# A nanobody against a 4'-phosphopantetheinyl transferase domain from Yarrowia

The target was a 4'-phosphopantetheinyl transferase domain-containing protein from Yarrowia.

Target sequence: MTSIGVDILRTARIGQILAGKTRDRFVRKILHPTEITRMSKYPDHVQFVASTFSAKEALFKTLDRQDQKLFEFKEWYRGVDESTGRRLISNPDYRLMAHEEFVVSVSHDGDYTIANVLRKKKE

Starting nanobody: QVQLVESGGGLVQAEGSLRLSCLVSGDDFSDGTVGWYRQAPGKQREFVARINDRGLTLYADSVRGRFTISKDNSKKTLYLQMGSLQPEDTAVYYCRLLDGYDYWGQGTQVTVSS

Structure prediction before any mutation:
């Protein structure tokens, strides 16, 4: 099975959330603990969160309805396959994780952040 | 600050039942996602079940239909009712809280004899 998810957002929307009183709640809801740690070392927190949120929205769109109902942003995390350099988004507790992979690409320019996720079978 | 203490493990015969508990002290139990993981000798730790802040449950395929996860927010306690136990369920069972950080308990041993 192969499917594609795409998400686009205005980066300033994330900037407004992170500047407001709900910053901590939003970050804890969207980011996995490993991503919170990485964010603390990344100079542009707004872009980091925008990229991660958009990637997870794109991921959500690749899931079937049953898995969408169970979806939690913070259970999934962005990473890199050390052997290939491919950017992935993973959840070890996802029932099909052993058989599938989710390849992610994020781009941003000007006012926008866009993410694409390709869900495909592992070899 | 946040501490997780598992209890209820022990020795049980195959086809038996056990109920595990995990008392969570400290910060917001009810807003986090809480779950059970297990590690058998010589194996990696594996997911068993979790329940999120909306009460939605997720189970590993190996335990679906036999185990039931639940929680009591007023007691800050997570439960795992384990039924139809098999020797393959033998492991140390760990409680986990995911809420900004990843918190783990020390584990409780479950041993299922044939």
């Amino acid at each position: 099975m192969t499917s594609i998810g795409v998400d686009i957002l205005r980066t300033a929307r994330i900037g407004q959330i992170l500047a407001g009183k709900t910053r901590d709640r939003f970050v804890r809801k969207i980011l996995h603990p490993t991503e919170i740690t990485r964010m603390s070392k990344y100079p542009d927190h707004v872009q980091f969160v925008a990229s991660t949120f958009s990637a997870k929205e794109a991921l959500f769109k690749t899931l079937d309805r049953q898995d969408q109902k169970l979806f939690e942003f913070k259970e999934w995390y962005r990473g890199v396959d050390e052997s290939t350099g491919r950017r992935l988004i993973s959840n070890p507790d996802y029932r099909l994780m052993a058989h599938e992979e989710f390849v992610v690409s994020v781009s941003h320019d000007g006012d926008y952040t866009i993410a694409n996720v390709l869900r495909k079978k592992k070899e | 600050q946040v501490q997780l203490v598992e209890s209820g493990g022990g020795l049980v015969q195959a086809e038996g039942s056990l109920r595990l508990s995990c008392l969570v002290s400290g910060d917001d139990f009810s807003d986090g996602t809480v779950g059970w993981y297990r590690q058998a000798p010589g194996k990696q730790r594996e997911f068993v079940a979790r329940i999120n802040d909306r009460g939605l449950t997720l189970y590993a395929d190996s335990v679906r239909g036999r185990f039931t996860i639940s929680k009591d927010n007023s007691k800050k306690t997570l439960y795992l009712q384990m039924g139809s136990l098999q020797p393959e369920d033998t492991a140390v069972y760990y409680c986990r809280l995911l809420d900004g950080y990843d918190y783990w308990g020390q584990g409780t041993q479950v041993t299922v004899s044939s």

Everything reported here, structures and effects on binding alike, was computed by predicting each complex and judging its interface; nothing was measured.

## 1. D102Y

The starting design was the first incumbent. Residues are counted straight along each chain, not by an antibody numbering scheme. The change fell in CDR3, where the binder's Asp102 packed against the target's Pro33. Tyrosine replaced a small, charged side chain with a large aromatic one.

This design was predicted to diminish binding, and the incumbent stayed. The model no longer settled on a definite placement for the nanobody, so Tyr102 had no contacts that could be trusted. The added bulk may have been hard to fit at this spot, although an aromatic ring beside a proline is often favorable.

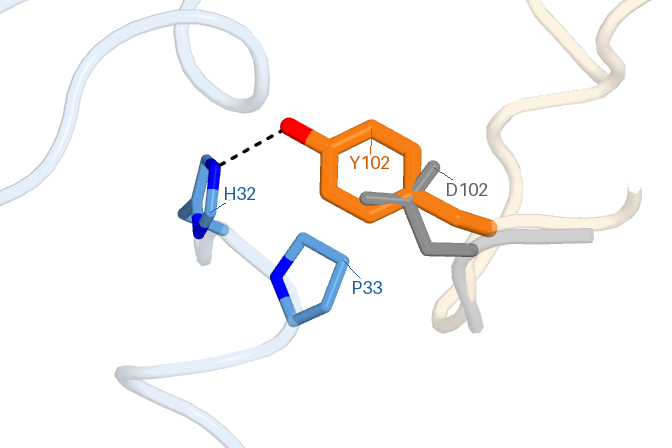
Close-up of D102Y, with the old side chain in gray, the new one in orange and the target's His32 and Pro33 in blue. Throughout, dashed lines are the polar contacts of just the one model drawn; the description keeps to bonds found in a majority of the models.

## 2. G100V

Gly100 sat near the tip of CDR3 and made only slight contact with the target's Arg28, Pro33 and Ile36. Valine added a branched, greasy side chain where there had been none.

The design was predicted to diminish binding by a large margin, leaving the incumbent in place. No reliable docking arrangement came out of the prediction. A likely reason is that the loop needed glycine's small size or flexibility here, which valine takes away.

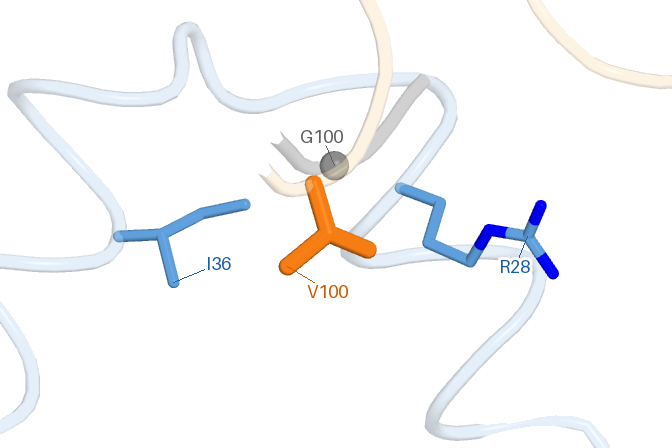
Close-up of G100V, with the target's Arg28 and Ile36.

## 3. D31P

In CDR1, the binder's Asp31 came just within reach of the target's Lys74. Proline removed the negative charge and put a rigid residue into the loop.

Predicted binding was strongly diminished, and the incumbent was kept. The modelled complex lost its defined arrangement. Asp31 had made so little contact that its loss alone does not explain the size of the effect; proline's stiffness may have disturbed the shape of CDR1.

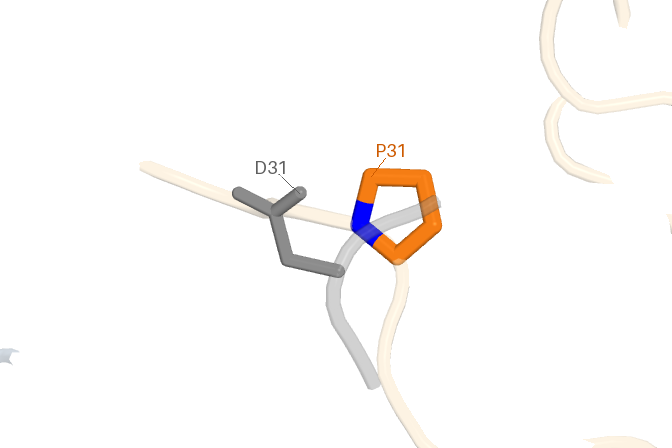
Close-up of D31P in CDR1, where no target residue is close enough to be drawn.

## 4. L56F

Leu56, in CDR2, lightly touched the target's Lys69 and Leu70. Phenylalanine kept the position hydrophobic but made it larger and aromatic.

The design was predicted to diminish binding greatly, so the incumbent was unchanged. The prediction gave no dependable position for the nanobody, and therefore no new contacts to read. The larger ring may simply have fitted poorly beside Lys69 and Leu70.

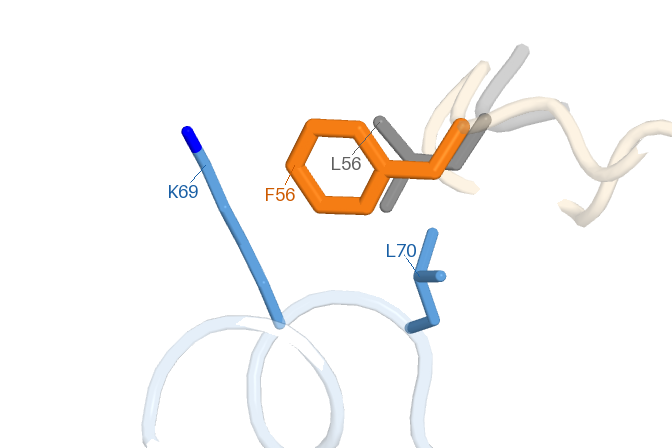
Close-up of L56F, with the target's Lys69 and Leu70.

## 5. R50S, Y101F

Two changes were made together. In CDR2, Arg50 had hydrogen-bonded to the backbone of the target's Leu70 and formed a salt bridge with its Glu75; serine is short and uncharged. In CDR3, Tyr101 had only grazed the target's Pro33, and phenylalanine removed its hydroxyl group.

Together they were predicted to diminish binding severely, and the incumbent held. The complex had no trustworthy arrangement. Serine cannot replace arginine's charge, which may have mattered, but the pair does not show how much each change contributed.

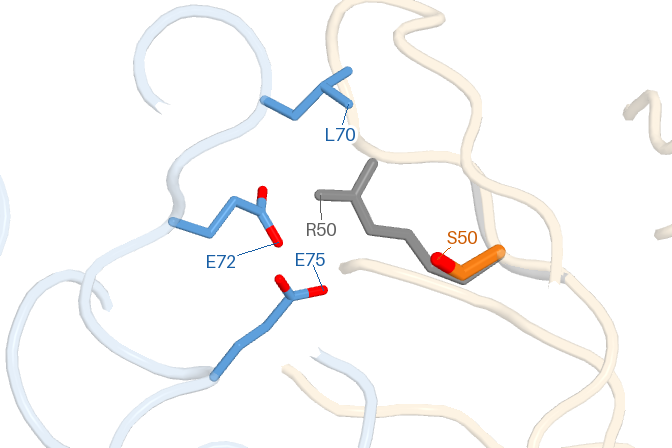
Close-up of R50S laid onto the earlier design's pose, with the target's Leu70, Glu72 and Glu75.

## 6. R96S, Y101H

Both changes were in CDR3. Arg96 had formed a salt bridge with the target's Asp93, which serine cannot do. Tyr101, again, had made slight contact with the target's Pro33, and histidine put a smaller, more polar ring there.

Predicted binding fell sharply, and the incumbent was retained. The model could not place this nanobody with any certainty. Loss of the positive charge facing Asp93 is a plausible cause, though the two changes were not separated.

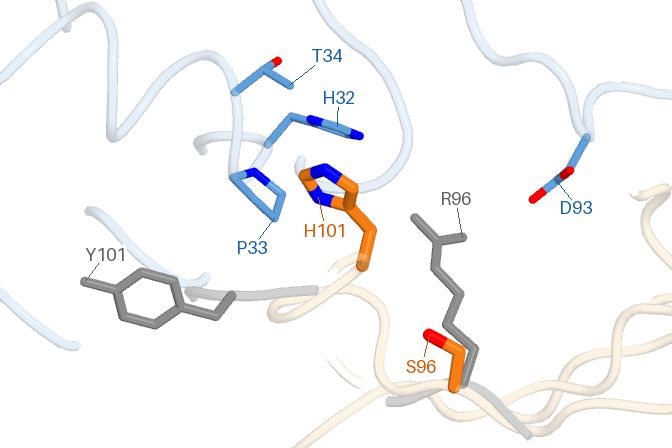
Close-up of R96S and Y101H laid onto the earlier design's pose, with the target's His32, Pro33, Thr34 and Asp93.

## 7. Y101G

Here the CDR3 position was changed alone. Tyr101 had a large aromatic side chain but barely met the target's Pro33; glycine removed that side chain entirely.

The design was predicted to boost binding, and it became the new incumbent, carrying Y101G forward. Gly101 still made only a glancing contact with Pro33, so the contacts do not explain the gain. One possibility is that shedding an underused bulky side chain let the loop settle more easily.

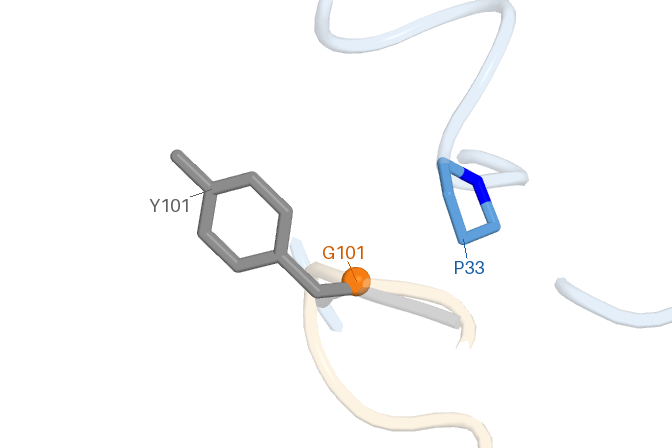
Close-up of Y101G, with the target's Pro33.

## 8. L98I, G100D

This design again paired two CDR3 changes. Leu98 had packed against the target's Pro33, Lys74 and Glu75, and isoleucine kept its greasy character but altered its shape. Gly100 had lightly touched the target's Arg28, Pro33 and Ile36, and aspartate gave it a charged side chain.

The pair was predicted to diminish binding by a wide margin, so the incumbent with Gly101 remained. No well-defined complex emerged. A negative charge near Arg28 might have been expected to help, so the added side chain at position 100 may have cost more than its charge could return; the part played by L98I is unknown.

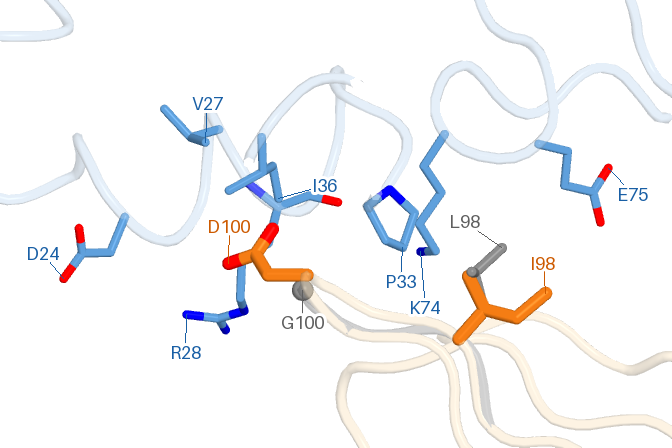
Close-up of L98I and G100D laid onto the earlier design's pose, with target residues including Arg28, Pro33, Ile36, Lys74 and Glu75.

## 9. N52S

Asn52, in CDR2, packed against the target's Glu72. Serine was a smaller polar replacement.

Predicted binding was essentially unchanged, and the incumbent stayed. Ser52 still packed against Glu72 and also hydrogen-bonded to it, while the binder's Thr33 lost its own hydrogen bond to that same residue. One polar contact appears to have been traded for another, which would fit the level result.

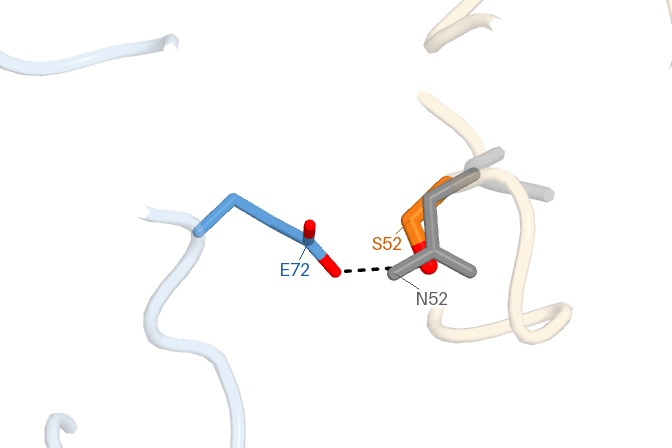
Close-up of N52S, with the target's Glu72.

## 10. D99Y

In CDR3, Asp99 formed a salt bridge with the target's Arg28. Tyrosine gave up that negative charge for a broad aromatic ring with a polar end.

The design was predicted to boost binding by a large margin and became the incumbent, now carrying Y101G and D99Y. Tyr99 packed across the target's Arg28, Lys29 and Lys74, while the binder's Asp53 gained a salt bridge with Lys29. An aromatic ring can lie favorably against long, positively charged side chains, and this wider contact probably outweighed the lost salt bridge.

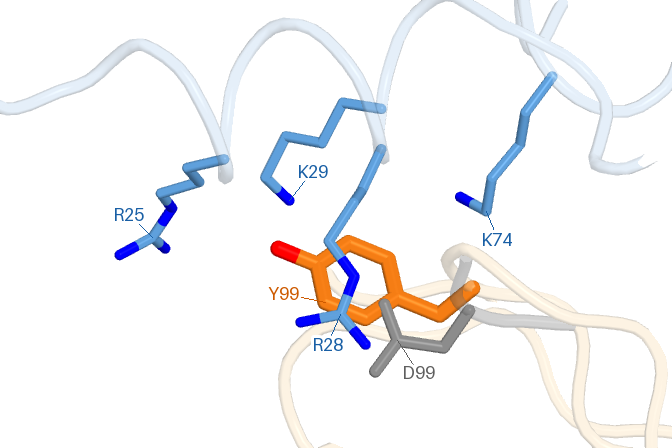
Close-up of D99Y, with the target's Arg25, Arg28, Lys29 and Lys74.

## 11. T33R

In the new incumbent, Thr33 of CDR1 hydrogen-bonded to the target's Glu72 and Lys74. Arginine was much longer and positively charged.

Predicted binding was greatly diminished, and the incumbent was kept. Arg33 did find partners: it packed against the target's Glu72 and Glu75 and formed salt bridges with Glu75 and Asp93. Elsewhere, the binder's Phe47 lost its packing on Asp93, Arg50 its hydrogen bond to the Leu70 backbone, and Asp102 its packing on Pro33. The large side chain probably gained its charge pairs at its neighbors' expense.

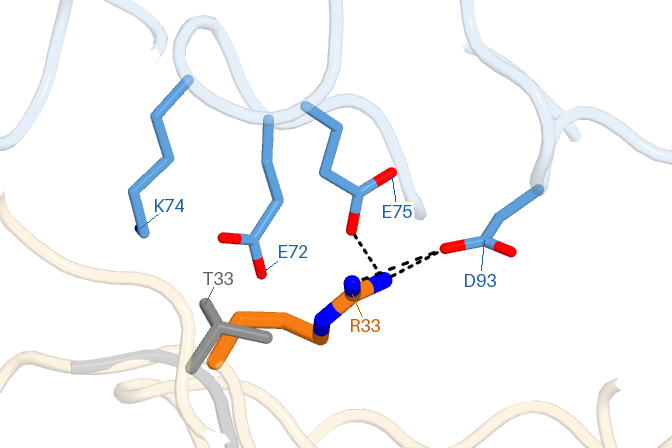
Close-up of T33R, with the target's Glu72, Lys74, Glu75 and Asp93.

## 12. R96T, Y99R

Two CDR3 changes came together. Arg96 held its salt bridge with the target's Asp93, and threonine is uncharged. Tyr99 packed against the target's Arg28, Lys29 and Lys74, and arginine brought a positive charge to that already positive patch.

The design was predicted to diminish binding heavily, leaving the incumbent as it was. The modelled partners had no settled arrangement. Both changes worked against the local charges, which may explain the loss, but their separate effects cannot be told apart.

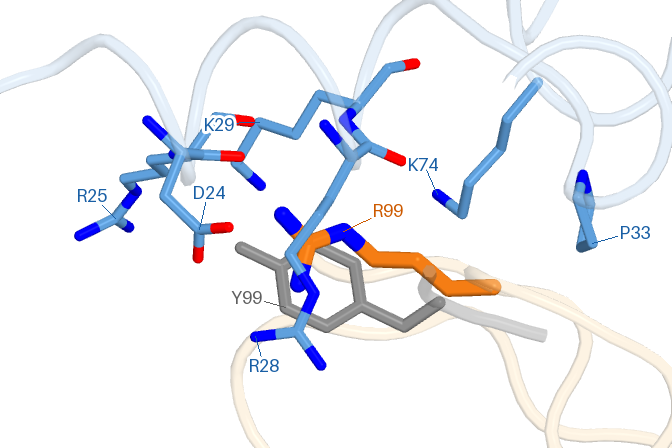
Close-up of Y99R laid onto the earlier design's pose, with target residues including Arg28, Lys29 and Lys74.

## 13. L56F

This CDR2 change was repeated in the newer incumbent, where Leu56 touched only the target's Lys69, and lightly. Phenylalanine again offered a larger, aromatic surface.

It was predicted to diminish binding, plainly but less drastically than in the starting design, and the incumbent stayed. This time the complex was well defined. Phe56 packed on Lys69; the binder's Asp31 gained a salt bridge with Lys29, and Asp53 gained one with Lys74 as well as a hydrogen bond from its backbone to Glu72. Against that, Thr33 lost its hydrogen bond to Lys74, Phe47 its packing on Asp93, and Asp102 its packing on Pro33. The contacts point both ways, but the larger ring may have shifted the nanobody off a better fit.

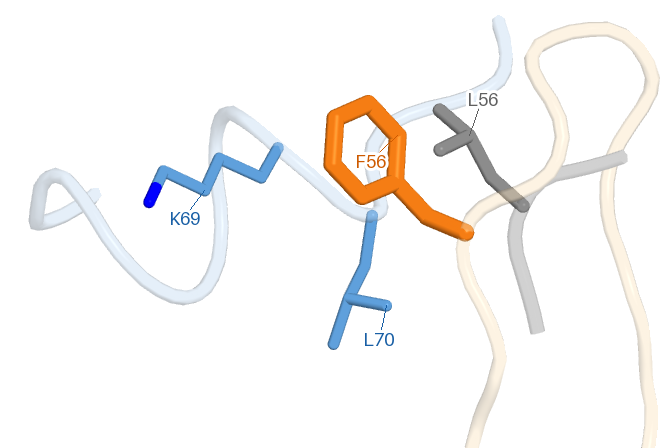
Close-up of L56F in the later design, with the target's Lys69 and Leu70.

## 14. R50H

Arg50 still joined the target's Leu70 backbone through a hydrogen bond and Glu75 through a salt bridge. Histidine was shorter and usually carries little positive charge at neutral pH.

Predicted binding dropped by a large margin, and the incumbent was unchanged. His50 only brushed against Glu75, with neither of the old interactions remaining. Arginine's combination of reach and firm positive charge seems to have been what this position needed.

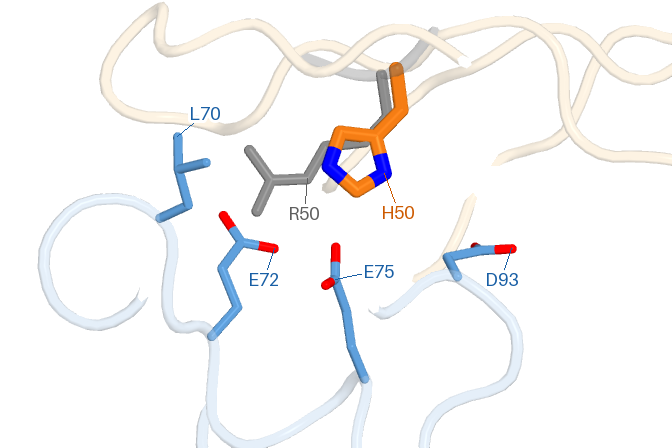
Close-up of R50H, with the target's Leu70, Glu72, Glu75 and Asp93.

## 15. N52T, L56V

Both changes were in CDR2. Asn52 now made only slight contact with the target's Glu72, and threonine offered a compact side chain with both a hydroxyl and a methyl group. Leu56 lightly met the target's Lys69, and valine was a smaller hydrophobic replacement.

Together they were predicted to boost binding, and the design became the incumbent, adding both changes to Y101G and D99Y. Thr52 packed on Glu72 and Val56 on Leu70. The binder's Asp31 also packed on Lys29 and formed a salt bridge with it, while Thr33 lost its hydrogen bond to Glu72. Compact side chains may have allowed a closer fit, but the gain belongs to the pair.

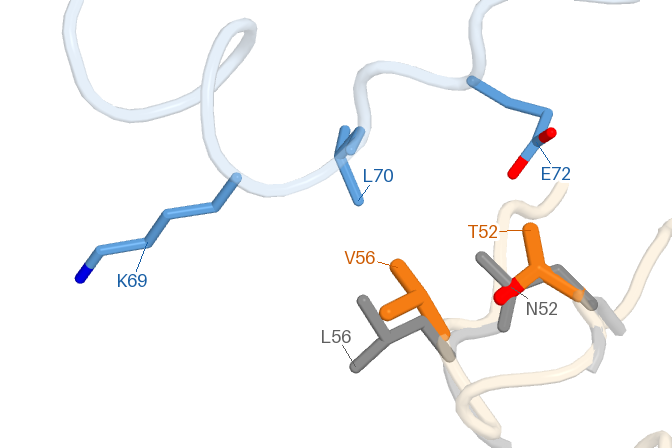
Close-up of N52T and L56V, with the target's Lys69, Leu70 and Glu72.

## 16. T33E

Thr33, in CDR1, now hydrogen-bonded to the target's Lys74. Glutamate was longer and negatively charged.

The design was predicted to diminish binding strongly, and the incumbent remained. Glu33 packed on the target's Glu75 and lay near Glu72 and Asp93, all of the same charge. The binder's Thr52 and the backbone of Asp53 gained hydrogen bonds to Glu72, and Asp53 a salt bridge with Lys74. However, Tyr37 and Phe47 lost their packing on Asp93, and Arg50 its hydrogen bond to the Leu70 backbone. Repulsion between like charges is the likeliest reason.

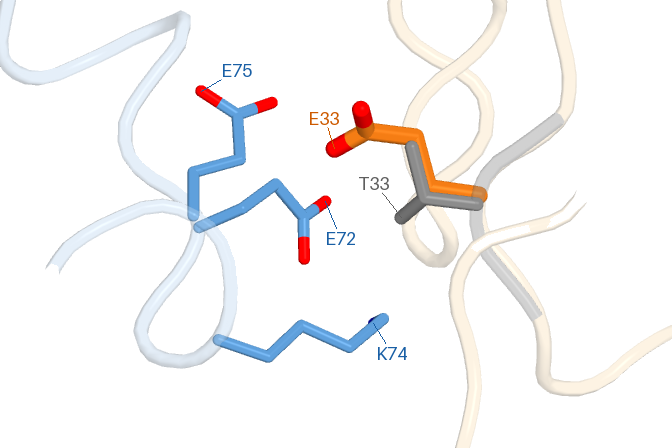
Close-up of T33E, with the target's Glu72, Lys74 and Glu75.

## 17. R50P, Y99D

One change was in CDR2 and the other in CDR3. Arg50 held the target's Leu70 backbone and Glu75, and proline is rigid and uncharged. Tyr99 packed on the target's Arg28 and Lys29, and aspartate restored the residue found in the starting design.

Predicted binding was sharply diminished, so the incumbent stayed. The nanobody had no clear resting place in the model. Proline could not supply arginine's charge, a probable part of the loss, though the pair leaves the shares unresolved.

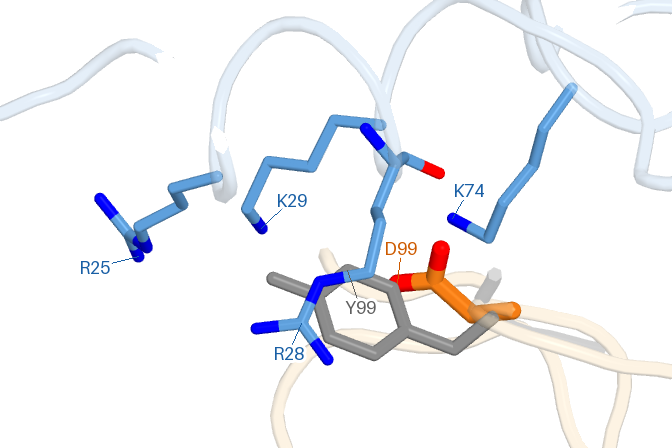
Close-up of Y99D laid onto the earlier design's pose, with the target's Arg25, Arg28, Lys29 and Lys74.

## 18. D102W

Asp102, in CDR3, had only slight contact with the target's Pro33 in this incumbent. Tryptophan brought the largest aromatic side chain to the position.

The design was predicted to diminish binding, and the incumbent was retained. Trp102 packed on the target's His32 and Pro33, and the binder's Asp31 gained packing on Arg25. Meanwhile, the framework residue Tyr37 lost both its hydrogen bond to Asp93 and its packing there. The bulky ring probably won local contact by disturbing a better arrangement nearby.

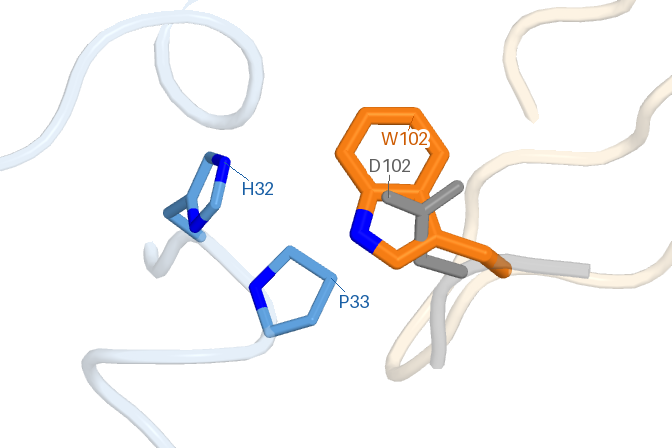
Close-up of D102W, with the target's His32 and Pro33.

## The final design

The last incumbent was the best overall. It carried Y101G, D99Y, N52T and L56V, and was predicted to bind far better than the starting design, with a confidently modelled interface.

Final nanobody: QVQLVESGGGLVQAEGSLRLSCLVSGDDFSDGTVGWYRQAPGKQREFVARITDRGVTLYADSVRGRFTISKDNSKKTLYLQMGSLQPEDTAVYYCRLLYGGDYWGQGTQVTVSS

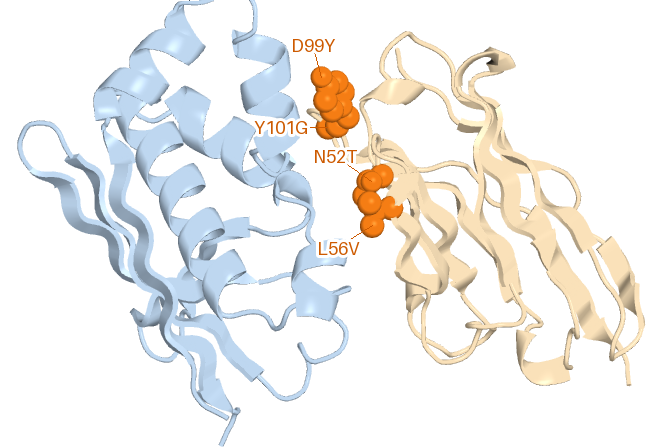
The whole final complex, with the target in pale blue, the binder in pale orange and the side chains that differ from the start as orange spheres.

## What this target wants from a binder

The predictions favored matching a surface of mixed charge. For the target's acidic Glu75 and Asp93, the binder used Arg50 and Arg96. Position 50 wanted a long, positively charged side chain: histidine alone was costly, and serine and proline failed in pairs. Arg96 looked similarly valuable, but it was only ever replaced alongside another residue.

Facing the target's basic Arg28 and Lys29, an aromatic residue at position 99 was strongly favored over aspartate. Acidic residues also suited this region: in the final model, Asp28, Asp31 and Asp53 formed salt bridges there. Of these, only Asp31 was tested, and proline was a poor replacement.

Position 33 favored a small, polar threonine; both arginine and glutamate were costly, so size mattered as well as charge. Position 52 tolerated serine, and threonine there did well together with valine at 56. At 56, phenylalanine was unfavorable twice, which suggests a compact aliphatic side chain beside Leu70.

In CDR3, the predictions favored glycine at 101, and probably at 100, where valine was harmful alone and aspartate harmful in a pair. Leu98 packed well against Pro33, but its one replacement came with another change. Asp102 was better left alone, since neither tyrosine nor tryptophan helped. The broader caution is that a new contact, even a salt bridge, was a poor bargain when it disturbed Arg50, Tyr37 or Phe47 at their places on the target.